# Substitutions at a minibinder's interface with an Agrococcus Aha1-like protein

The surface covered by the binder was formed mostly by β-strands, with nonpolar side chains lying among small polar residues and acidic groups. It belonged to the Activator of Hsp90 ATPase homologue 1/2-like C-terminal domain-containing protein from Agrococcus. All structures and binding outcomes described here were computed, and none came from an assay.

Target sequence: MAIEATGTVIEHGETAELVLERRVPHDAIAVWPYFAESRELGMWFGGYAGDPDSGEVVVAMSAEEGDATIAVEIIDCAAPEHLAVVTNDDHGSWSLEVELIDGGHEQGSGTTVRFTHHDVALAALPDIGPGWEWYLDRLVAALDGQPMPEWDDYYPALREAYTR

Starting minibinder, 72 residues: SRRVGLPEFLKAIVELREEFLALAAKNGKLTEEILARFEAVMAELRKAFGAEKSISESELRGFREQALALAQ

Predicted structure:
């Protein structure tokens, strides 16, 4: 099964906004813990240590090799609909935003997860975009109780779709 | 005075961290003490933003100057 890129890339000179969306058949209250609670975040991304009310946590990346951690500054947390963070590691800082948008009357129940990576360097996009496709598919798999997608199906296969 | 909202603030946080680390490294200021003081400034900056989900340009500029001074 070929995996296709889903991200929208909005260019601003040498950077871009990268927006990815996933529709899931769960309400926002059910989805929210997968971004806000260490156990649920750990099912697809990585668990964290620290108290979120302090404004800072450290995430231990469970899907990647090694003992990688990222420091996370919580800029906004409006449960169950909005999270904005700045991540920091040895390779730099990323501005990330999550919106949980109820499907509305027309579409019935469910939630659109809108993930935005702000100000991505265009040169880095072919290496970043496939990663977020993979992680968001891991989120969907965790929510649906399905097997995790394989990294090797996303990279390098999706690089060309994110090359500008 | 103009207020900086979330998208601009996220960018400002990232840029400030990158600039601080580069300057502190260049000047030999990447010590545990200076890093802790930098993080304290960043925590106060986040707190100032969080009160209204915005911050004035002059406040942001003040925090930026305070943070970068640690690296000088």
């Amino acid at each position: 099964m070929a995996i296709e890129a889903t991200g929208t890339v909005i260019e601003h000179g040498e950077t871009a906004e990268l927006v990815l969306e996933r529709r899931v058949p769960h309400d926002a209250i059910a989805v929210w813990p997968y971004f806000a609670e260490s156990r649920e975040l750990g099912m697809w991304f990585g668990g964290y240590a620290g108290d979120p009310d302090s404004g800072e946590v450290v995430v231990a990346m469970s899907a990647e090799e090694g003992d990688a951690t990222i420091a996370v500054e919580i800029i906004d947390c409006a449960a169950p609909e909005h999270l904005a963070v700045v991540t920091n590691d040895d390779h730099g800082s990323w501005s990330l935003e999550v919106e949980l948008i109820d499907g509305g009357h027309e579409q019935g129940s469910g939630t659109t997860v809108r993930f935005t990576h702000h100000d991505v360097a265009l040169a880095a996009l072919p290496d970043i975009g496939p990663g977020w496709e993979w992680y968001l598919d891991r989120l969907v798999a965790a929510l649906d109780g399905q097997p995790m997608p394989e990294w090797d199906d996303y990279y390098p296969a999706l690089r060309e779709a994110y090359t500008r | 005075s103009r207020r900086v909202g979330l998208p601009e603030f996220l960018k400002a946080i990232v840029e400030l961290r990158e600039e601080f680390l580069a300057l502190a490294a260049k000047n030999g200021k990447l010590t545990e003490e200076i890093l802790a003081r930098f993080e304290a400034v960043m925590a106060e900056l986040r707190k100032a933003f969080g009160a209204e989900k915005s911050i004035s340009e002059s406040e942001l500029r003040g925090f930026r100057e305070q943070a970068l001074a640690l690296a000088q």

The binder's first helix laid Leu6, Phe9, Leu10, Ile13 and Val14 across a patch that included the target's Ile75, Ala84 and Val86. Its second helix set Phe49 against Ile75 and Arg46 against the target's Glu56 and Glu73, while Lys53, in the following loop, paired with the target's Asp76. Each variant was made from, and compared with, the best design up to that point, called the parent.

## The first helix near the target's Ser93 and Asn88

E18R was expected to reduce affinity, and the parent was kept. The binder's Glu18 had only grazed the target's Ser93, and the arginine variant could not be placed reliably on the target. Adding positive charge may look attractive against an acidic surface, but it did not help here, and the contacts did not explain why.

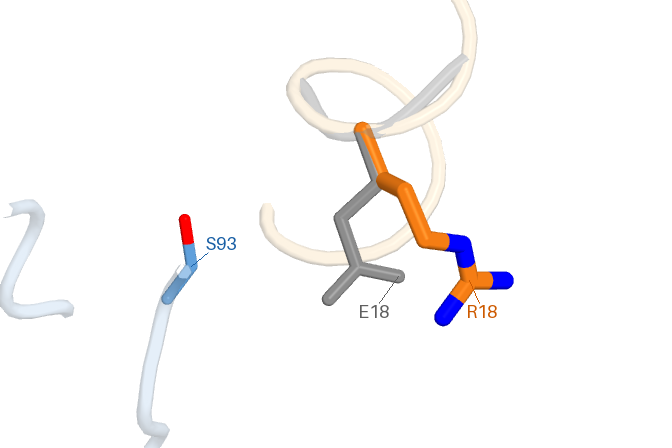
E18R laid onto the parent's pose near the target's Ser93, with the old side chain in gray, the new one in orange and target residues in blue. These views use one predicted model apiece and draw its polar contacts as dashes; only those that persist from model to model count as bonds in the text.

With R17N, the modelled interaction got weaker, and the substitution was dropped. The binder's Arg17 had rested against the target's Glu73 and Asn88, forming a salt bridge with the glutamate. No dependable pose emerged for the variant, but a short, neutral asparagine probably lacked both the reach and the charge to take over that role.

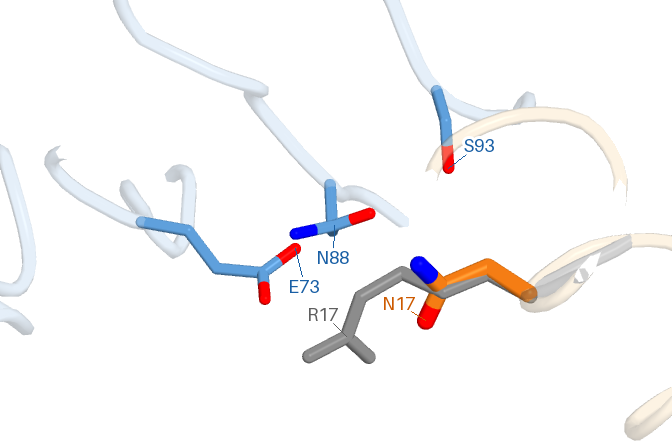
R17N laid onto the parent's pose, with the target's Glu73, Asn88 and Ser93.

## Around the target's Ile75, Asp119 and Glu73

G50R made the modelled interaction much stronger, and this variant became the parent. Gly50, in the binder's second helix, had made no lasting contact, whereas arginine brushed the target's Ile74 and Ile75. Meanwhile, the binder's Leu10 left the target's Ala84 and exchanged a backbone hydrogen bond to Ser95 for packing against it. These modest changes did not fully explain so large a gain. Arginine may have suited the acidic surroundings, or steadied the helix better than flexible glycine.

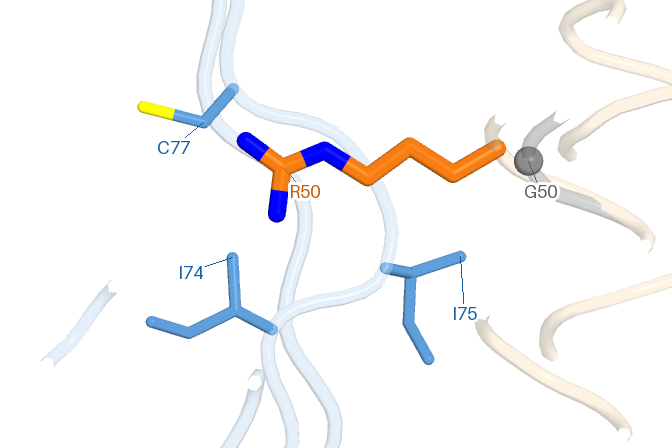
G50R beside the target's Ile74, Ile75 and Cys77.

K11R left predicted affinity about the same and was not carried forward. Lys11, on the binder's first helix, had been in marginal contact with the target's Asp119, and arginine formed a salt bridge there. Exposed ion pairs compete with water, which may be why this one brought no clear benefit.

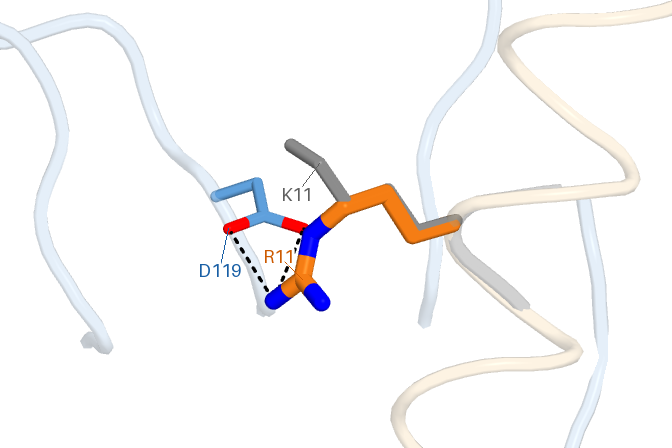
K11R beside the target's Asp119.

M42R was expected to enhance affinity and was incorporated into the parent. Met42, on the binder's second helix, had scarcely reached the target's Glu73. Arginine lay against that glutamate and formed a salt bridge with it, suggesting that a long, positive side chain complemented this spot better than neutral methionine.

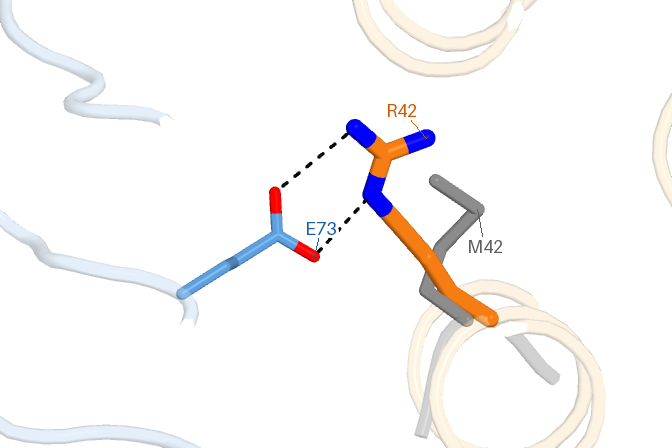
M42R beside the target's Glu73.

## The first helix across the strands

L6A sharply weakened the modelled interaction, so leucine stayed. The binder's Leu6 had sat against the target's Ala84, and with alanine the complex had no reliable pose. Trimming the side chain to a methyl group probably removed packing that helped seat this end of the helix.

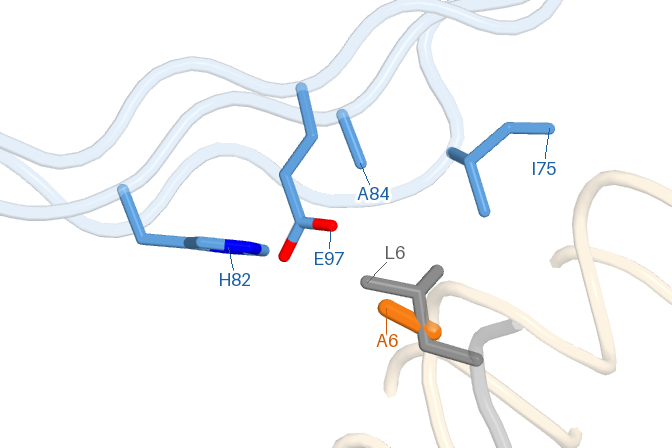
L6A with the target's Ile75, His82, Ala84 and Glu97.

L10N was expected to reduce affinity greatly and was set aside. The binder's Leu10 had fitted against the target's Ile75, Ser95 and His118. Asparagine contacted Ile75 and Val86 and made hydrogen bonds to Ser95 and the backbone of Val85. Burying an amide means stripping water from it, and the new bonds apparently could not repay that cost or replace leucine's nonpolar bulk.

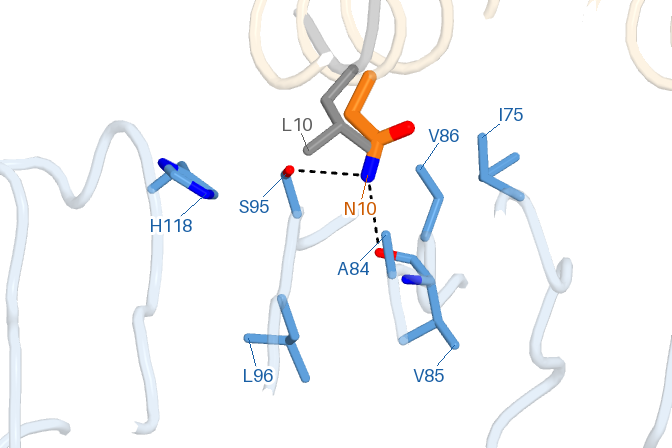
L10N among the target's Ile75, Val85, Val86, Ser95 and His118.

The modelled interaction became much weaker with R17L, and the parent stood. In this parent, the binder's Arg17 lay against the target's Asn88 without a steady salt bridge to Glu73. Leucine preserved the Asn88 contact, although the binder's Arg42 lost its packing against Glu73. Together with R17N, this suggested that arginine's length or charge mattered even without a direct ion pair.

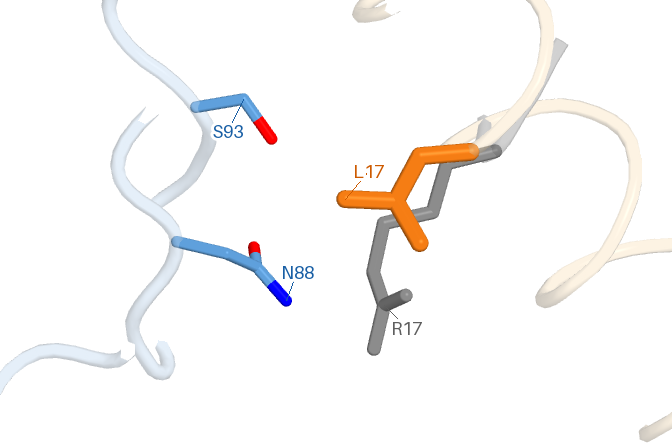
R17L near the target's Asn88 and Ser93.

I13Y strengthened the modelled interaction and joined G50R and M42R in the parent. The binder's Ile13 had only skimmed the target's Glu73, Ile75 and Val86. Tyrosine pressed against all of them and hydrogen-bonded to Glu73, so its ring and hydroxyl seemed well matched to a boundary between nonpolar and acidic surface. Elsewhere, the binder's Arg50 gained contact with the target's Asp76 and a hydrogen bond to the Cys77 backbone, while the binder's Arg46 lost its salt bridge to Glu73.

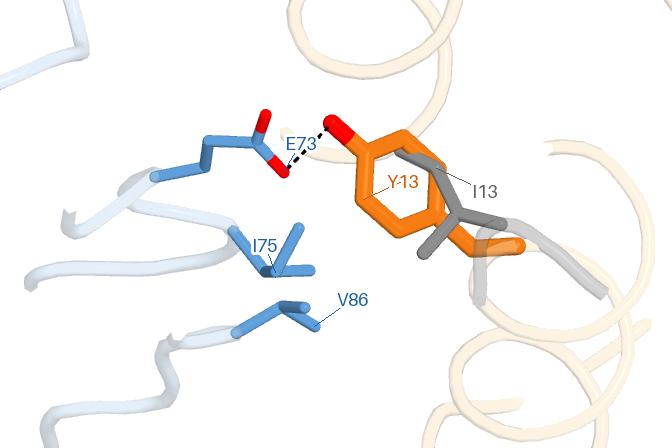
I13Y with the target's Glu73, Ile75 and Val86.

## The second helix over the target's Ile75

F49L was expected to reduce affinity by a wide margin and was not kept. The binder's Phe49 had packed against the target's Ile75, which leucine hardly reached. The binder's Arg46 also lost its salt bridge with the target's Glu56. Being hydrophobic was apparently not enough at position 49.

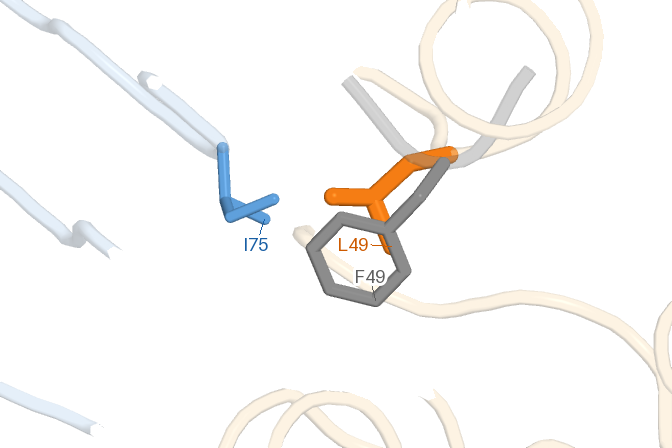
F49L beside the target's Ile75.

With F49Q, the modelled interaction was far weaker than the parent's, and phenylalanine remained. Glutamine made only glancing contact with the target's Ile75, and the binder's Leu6 and Leu10 lost some of their packing. A flexible, polar side chain was probably a poor replacement for a broad nonpolar ring.

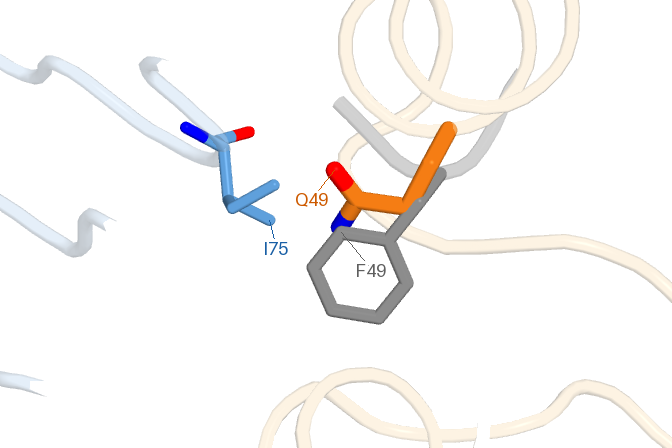
F49Q beside the target's Ile75.

F49I caused a large drop in predicted affinity and was discarded. Isoleucine also fell short of packing against the target's Ile75, and the binder's Leu6 came away from the target's Ala84 and Glu97. Since aliphatic and polar replacements alike had lost ground, the size and flat shape of phenylalanine seemed to be what counted.

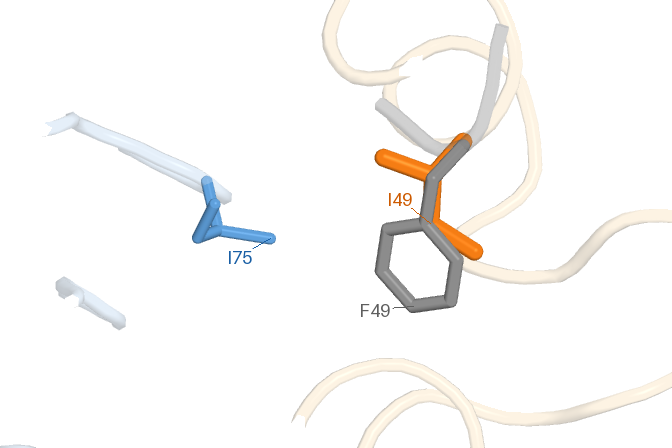
F49I beside the target's Ile75.

R50I made the modelled interaction much weaker, so arginine was retained. The binder's Arg50 had lain along the target's Asp76 and Cys77 and hydrogen-bonded to the Cys77 backbone. Isoleucine packed against Ile75 instead. Its side chain could neither donate a hydrogen bond nor complement the aspartate, which suggested that the earlier gain over glycine involved more than filling space.

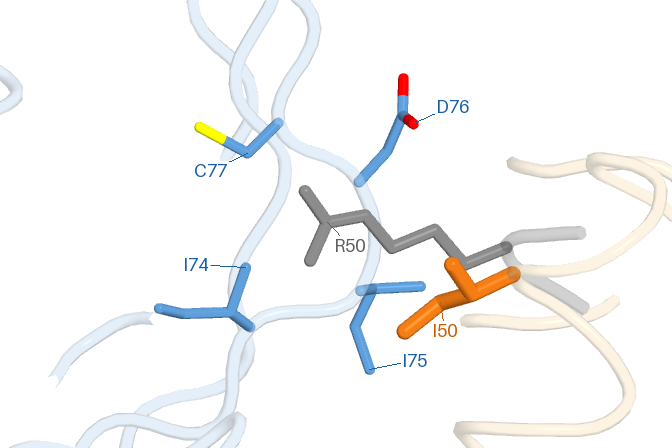
R50I with the target's Ile74, Ile75, Asp76 and Cys77.

## The acidic border of the site

L6K was expected to reduce affinity, and the parent was unchanged. The binder's Leu6 had contacted the target's Ala84 and Glu97. Lysine formed a salt bridge with Glu97 and a hydrogen bond to His82, but gave up Ala84, and the binder's Leu10 lost contact with the target's Ser95 and His118. As with L6A, the likely cost was nonpolar packing, which the new polar contacts did not appear to offset.

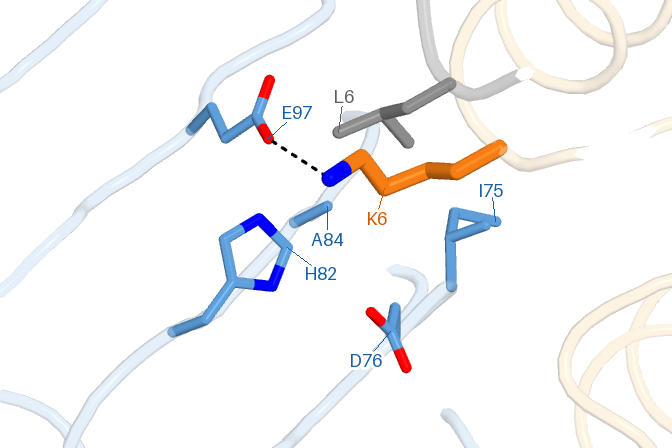
L6K with the target's His82, Ala84 and Glu97.

K11Y made no appreciable difference to the modelled interaction and was not adopted. Tyrosine rested against the target's Asp119, which the binder's Lys11 had only brushed. Closer contact with this aspartate again seemed to offer little net gain.

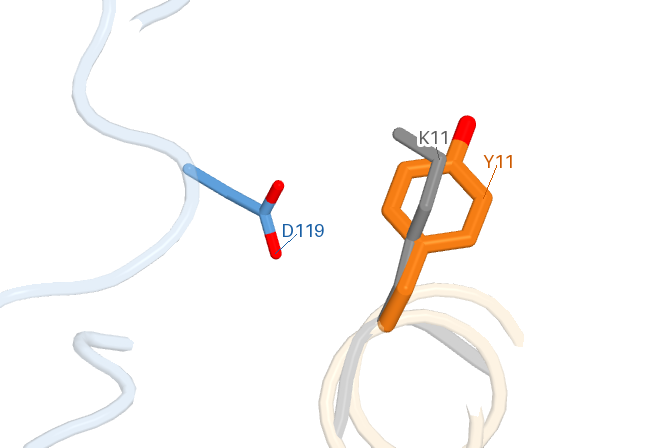
K11Y beside the target's Asp119.

Predicted affinity held roughly steady with R42F, and the parent kept its arginine. The salt bridge from the binder's Arg42 to the target's Glu73 disappeared, and phenylalanine found no stable contact. However, the binder's Arg17 and Arg46 both formed salt bridges with Glu73. These neighbours may have compensated, so that pairing the glutamate mattered more than which arginine did it.

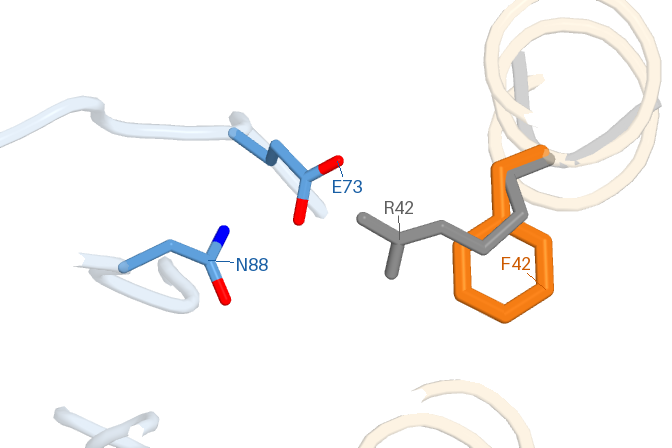
R42F near the target's Glu73 and Asn88.

K11V weakened the modelled interaction and was left behind. Like the binder's Lys11, valine made only faint contact with the target's Asp119, so the local contacts did not explain the result. Farther away, the binder's Arg50 lost its Asp76 contact and its hydrogen bond to the target's Cys77. One possibility is that β-branched valine suited the helix less well than lysine, arginine or tyrosine.

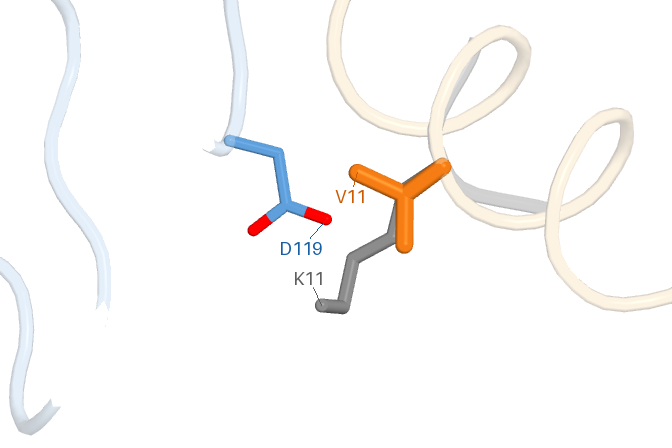
K11V beside the target's Asp119.

## The first helix over the target's Val86 and Ser95

L10H was expected to reduce affinity substantially, and leucine was kept. Histidine stayed against the target's Ser95 and hydrogen-bonded to the Val85 backbone, but lacked the packing that the binder's Leu10 had made with Ile75 and His118. Like L10N, it suggested that nonpolar fit was worth more here than an added hydrogen bond.

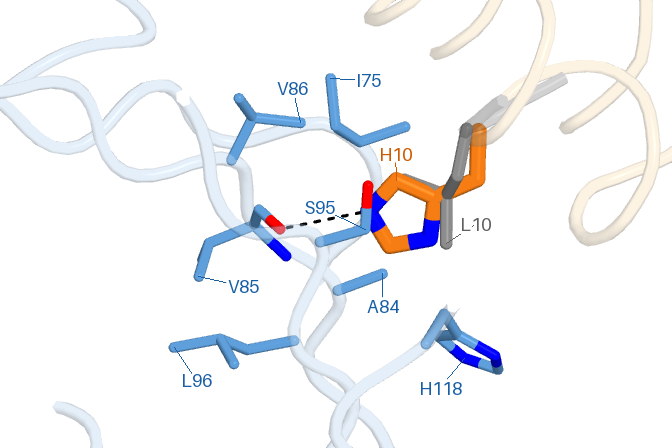
L10H among the target's Ile75, Val85, Ser95 and His118.

With V14L, the modelled interaction got much weaker, and the parent was retained. The binder's Val14 had fitted against the target's Val86 and Ser93, whereas leucine kept only Val86. The binder's Arg17 also left the target's Asn88, and Arg50 lost its hydrogen bond to the target's Cys77. The larger side chain may have been too bulky for this spot, disturbing how the binder sat.

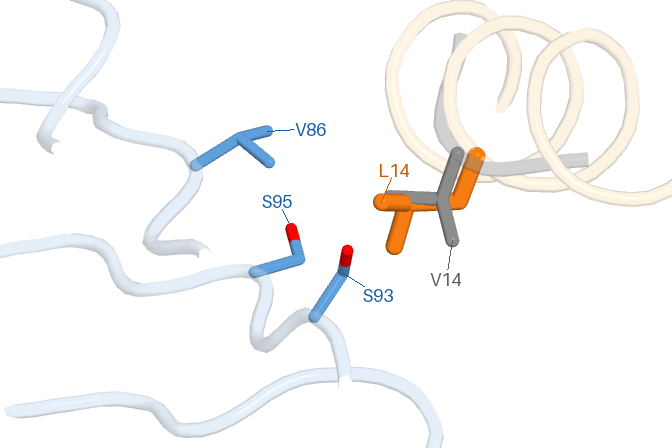
V14L with the target's Val86, Ser93 and Ser95.

## The interface as a whole

The best design carried G50R, M42R and I13Y, and its predicted affinity was far higher than that of the starting binder.

Final sequence: SRRVGLPEFLKAYVELREEFLALAAKNGKLTEEILARFEAVRAELRKAFRAEKSISESELRGFREQALALAQ

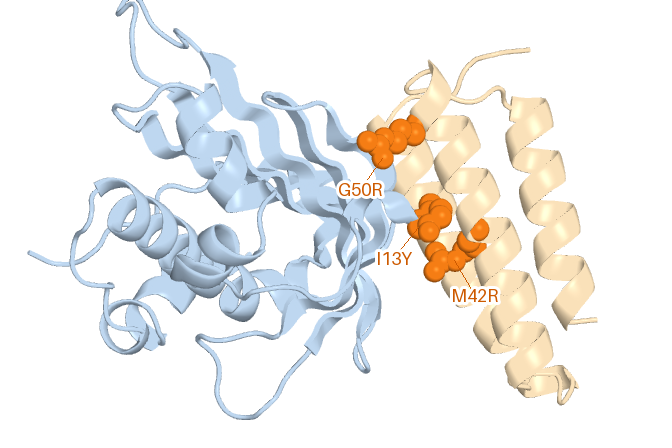
The final complex, with the target in pale blue, the binder in pale orange and the side chains changed by I13Y, M42R and G50R as orange spheres.

The predictions favored a closely fitted nonpolar core over the target's Ile75, Ala84 and Val86. On the binder, this meant leucine at positions 6 and 10, compact valine at 14 and a phenylalanine ring at 49. Phe9 also contacted Ile75 but was never varied. At position 13, where that core met the target's Glu73, they favored tyrosine, which could both pack and donate a hydrogen bond.

Around the core, they favored long, positive side chains at particular binder positions: Arg50 by the target's Asp76 and Cys77, Arg17 by Asn88, and Arg42 by Glu73, although phenylalanine did about as well at 42. The binder's Arg46 and Lys53 paired with the target's Glu56 and Asp76, respectively, but their importance was untested. Position 11 accepted lysine, arginine or tyrosine about equally.

The predictions argued against shrinking Leu6, making Leu6 or Leu10 polar, enlarging Val14 to leucine, or giving up the ring of Phe49. They also disfavored shorter, neutral residues in place of Arg17 or Arg50, valine at 11 and arginine at 18. New hydrogen bonds and salt bridges did not rescue predicted affinity when they came at the expense of the core's nonpolar side chains.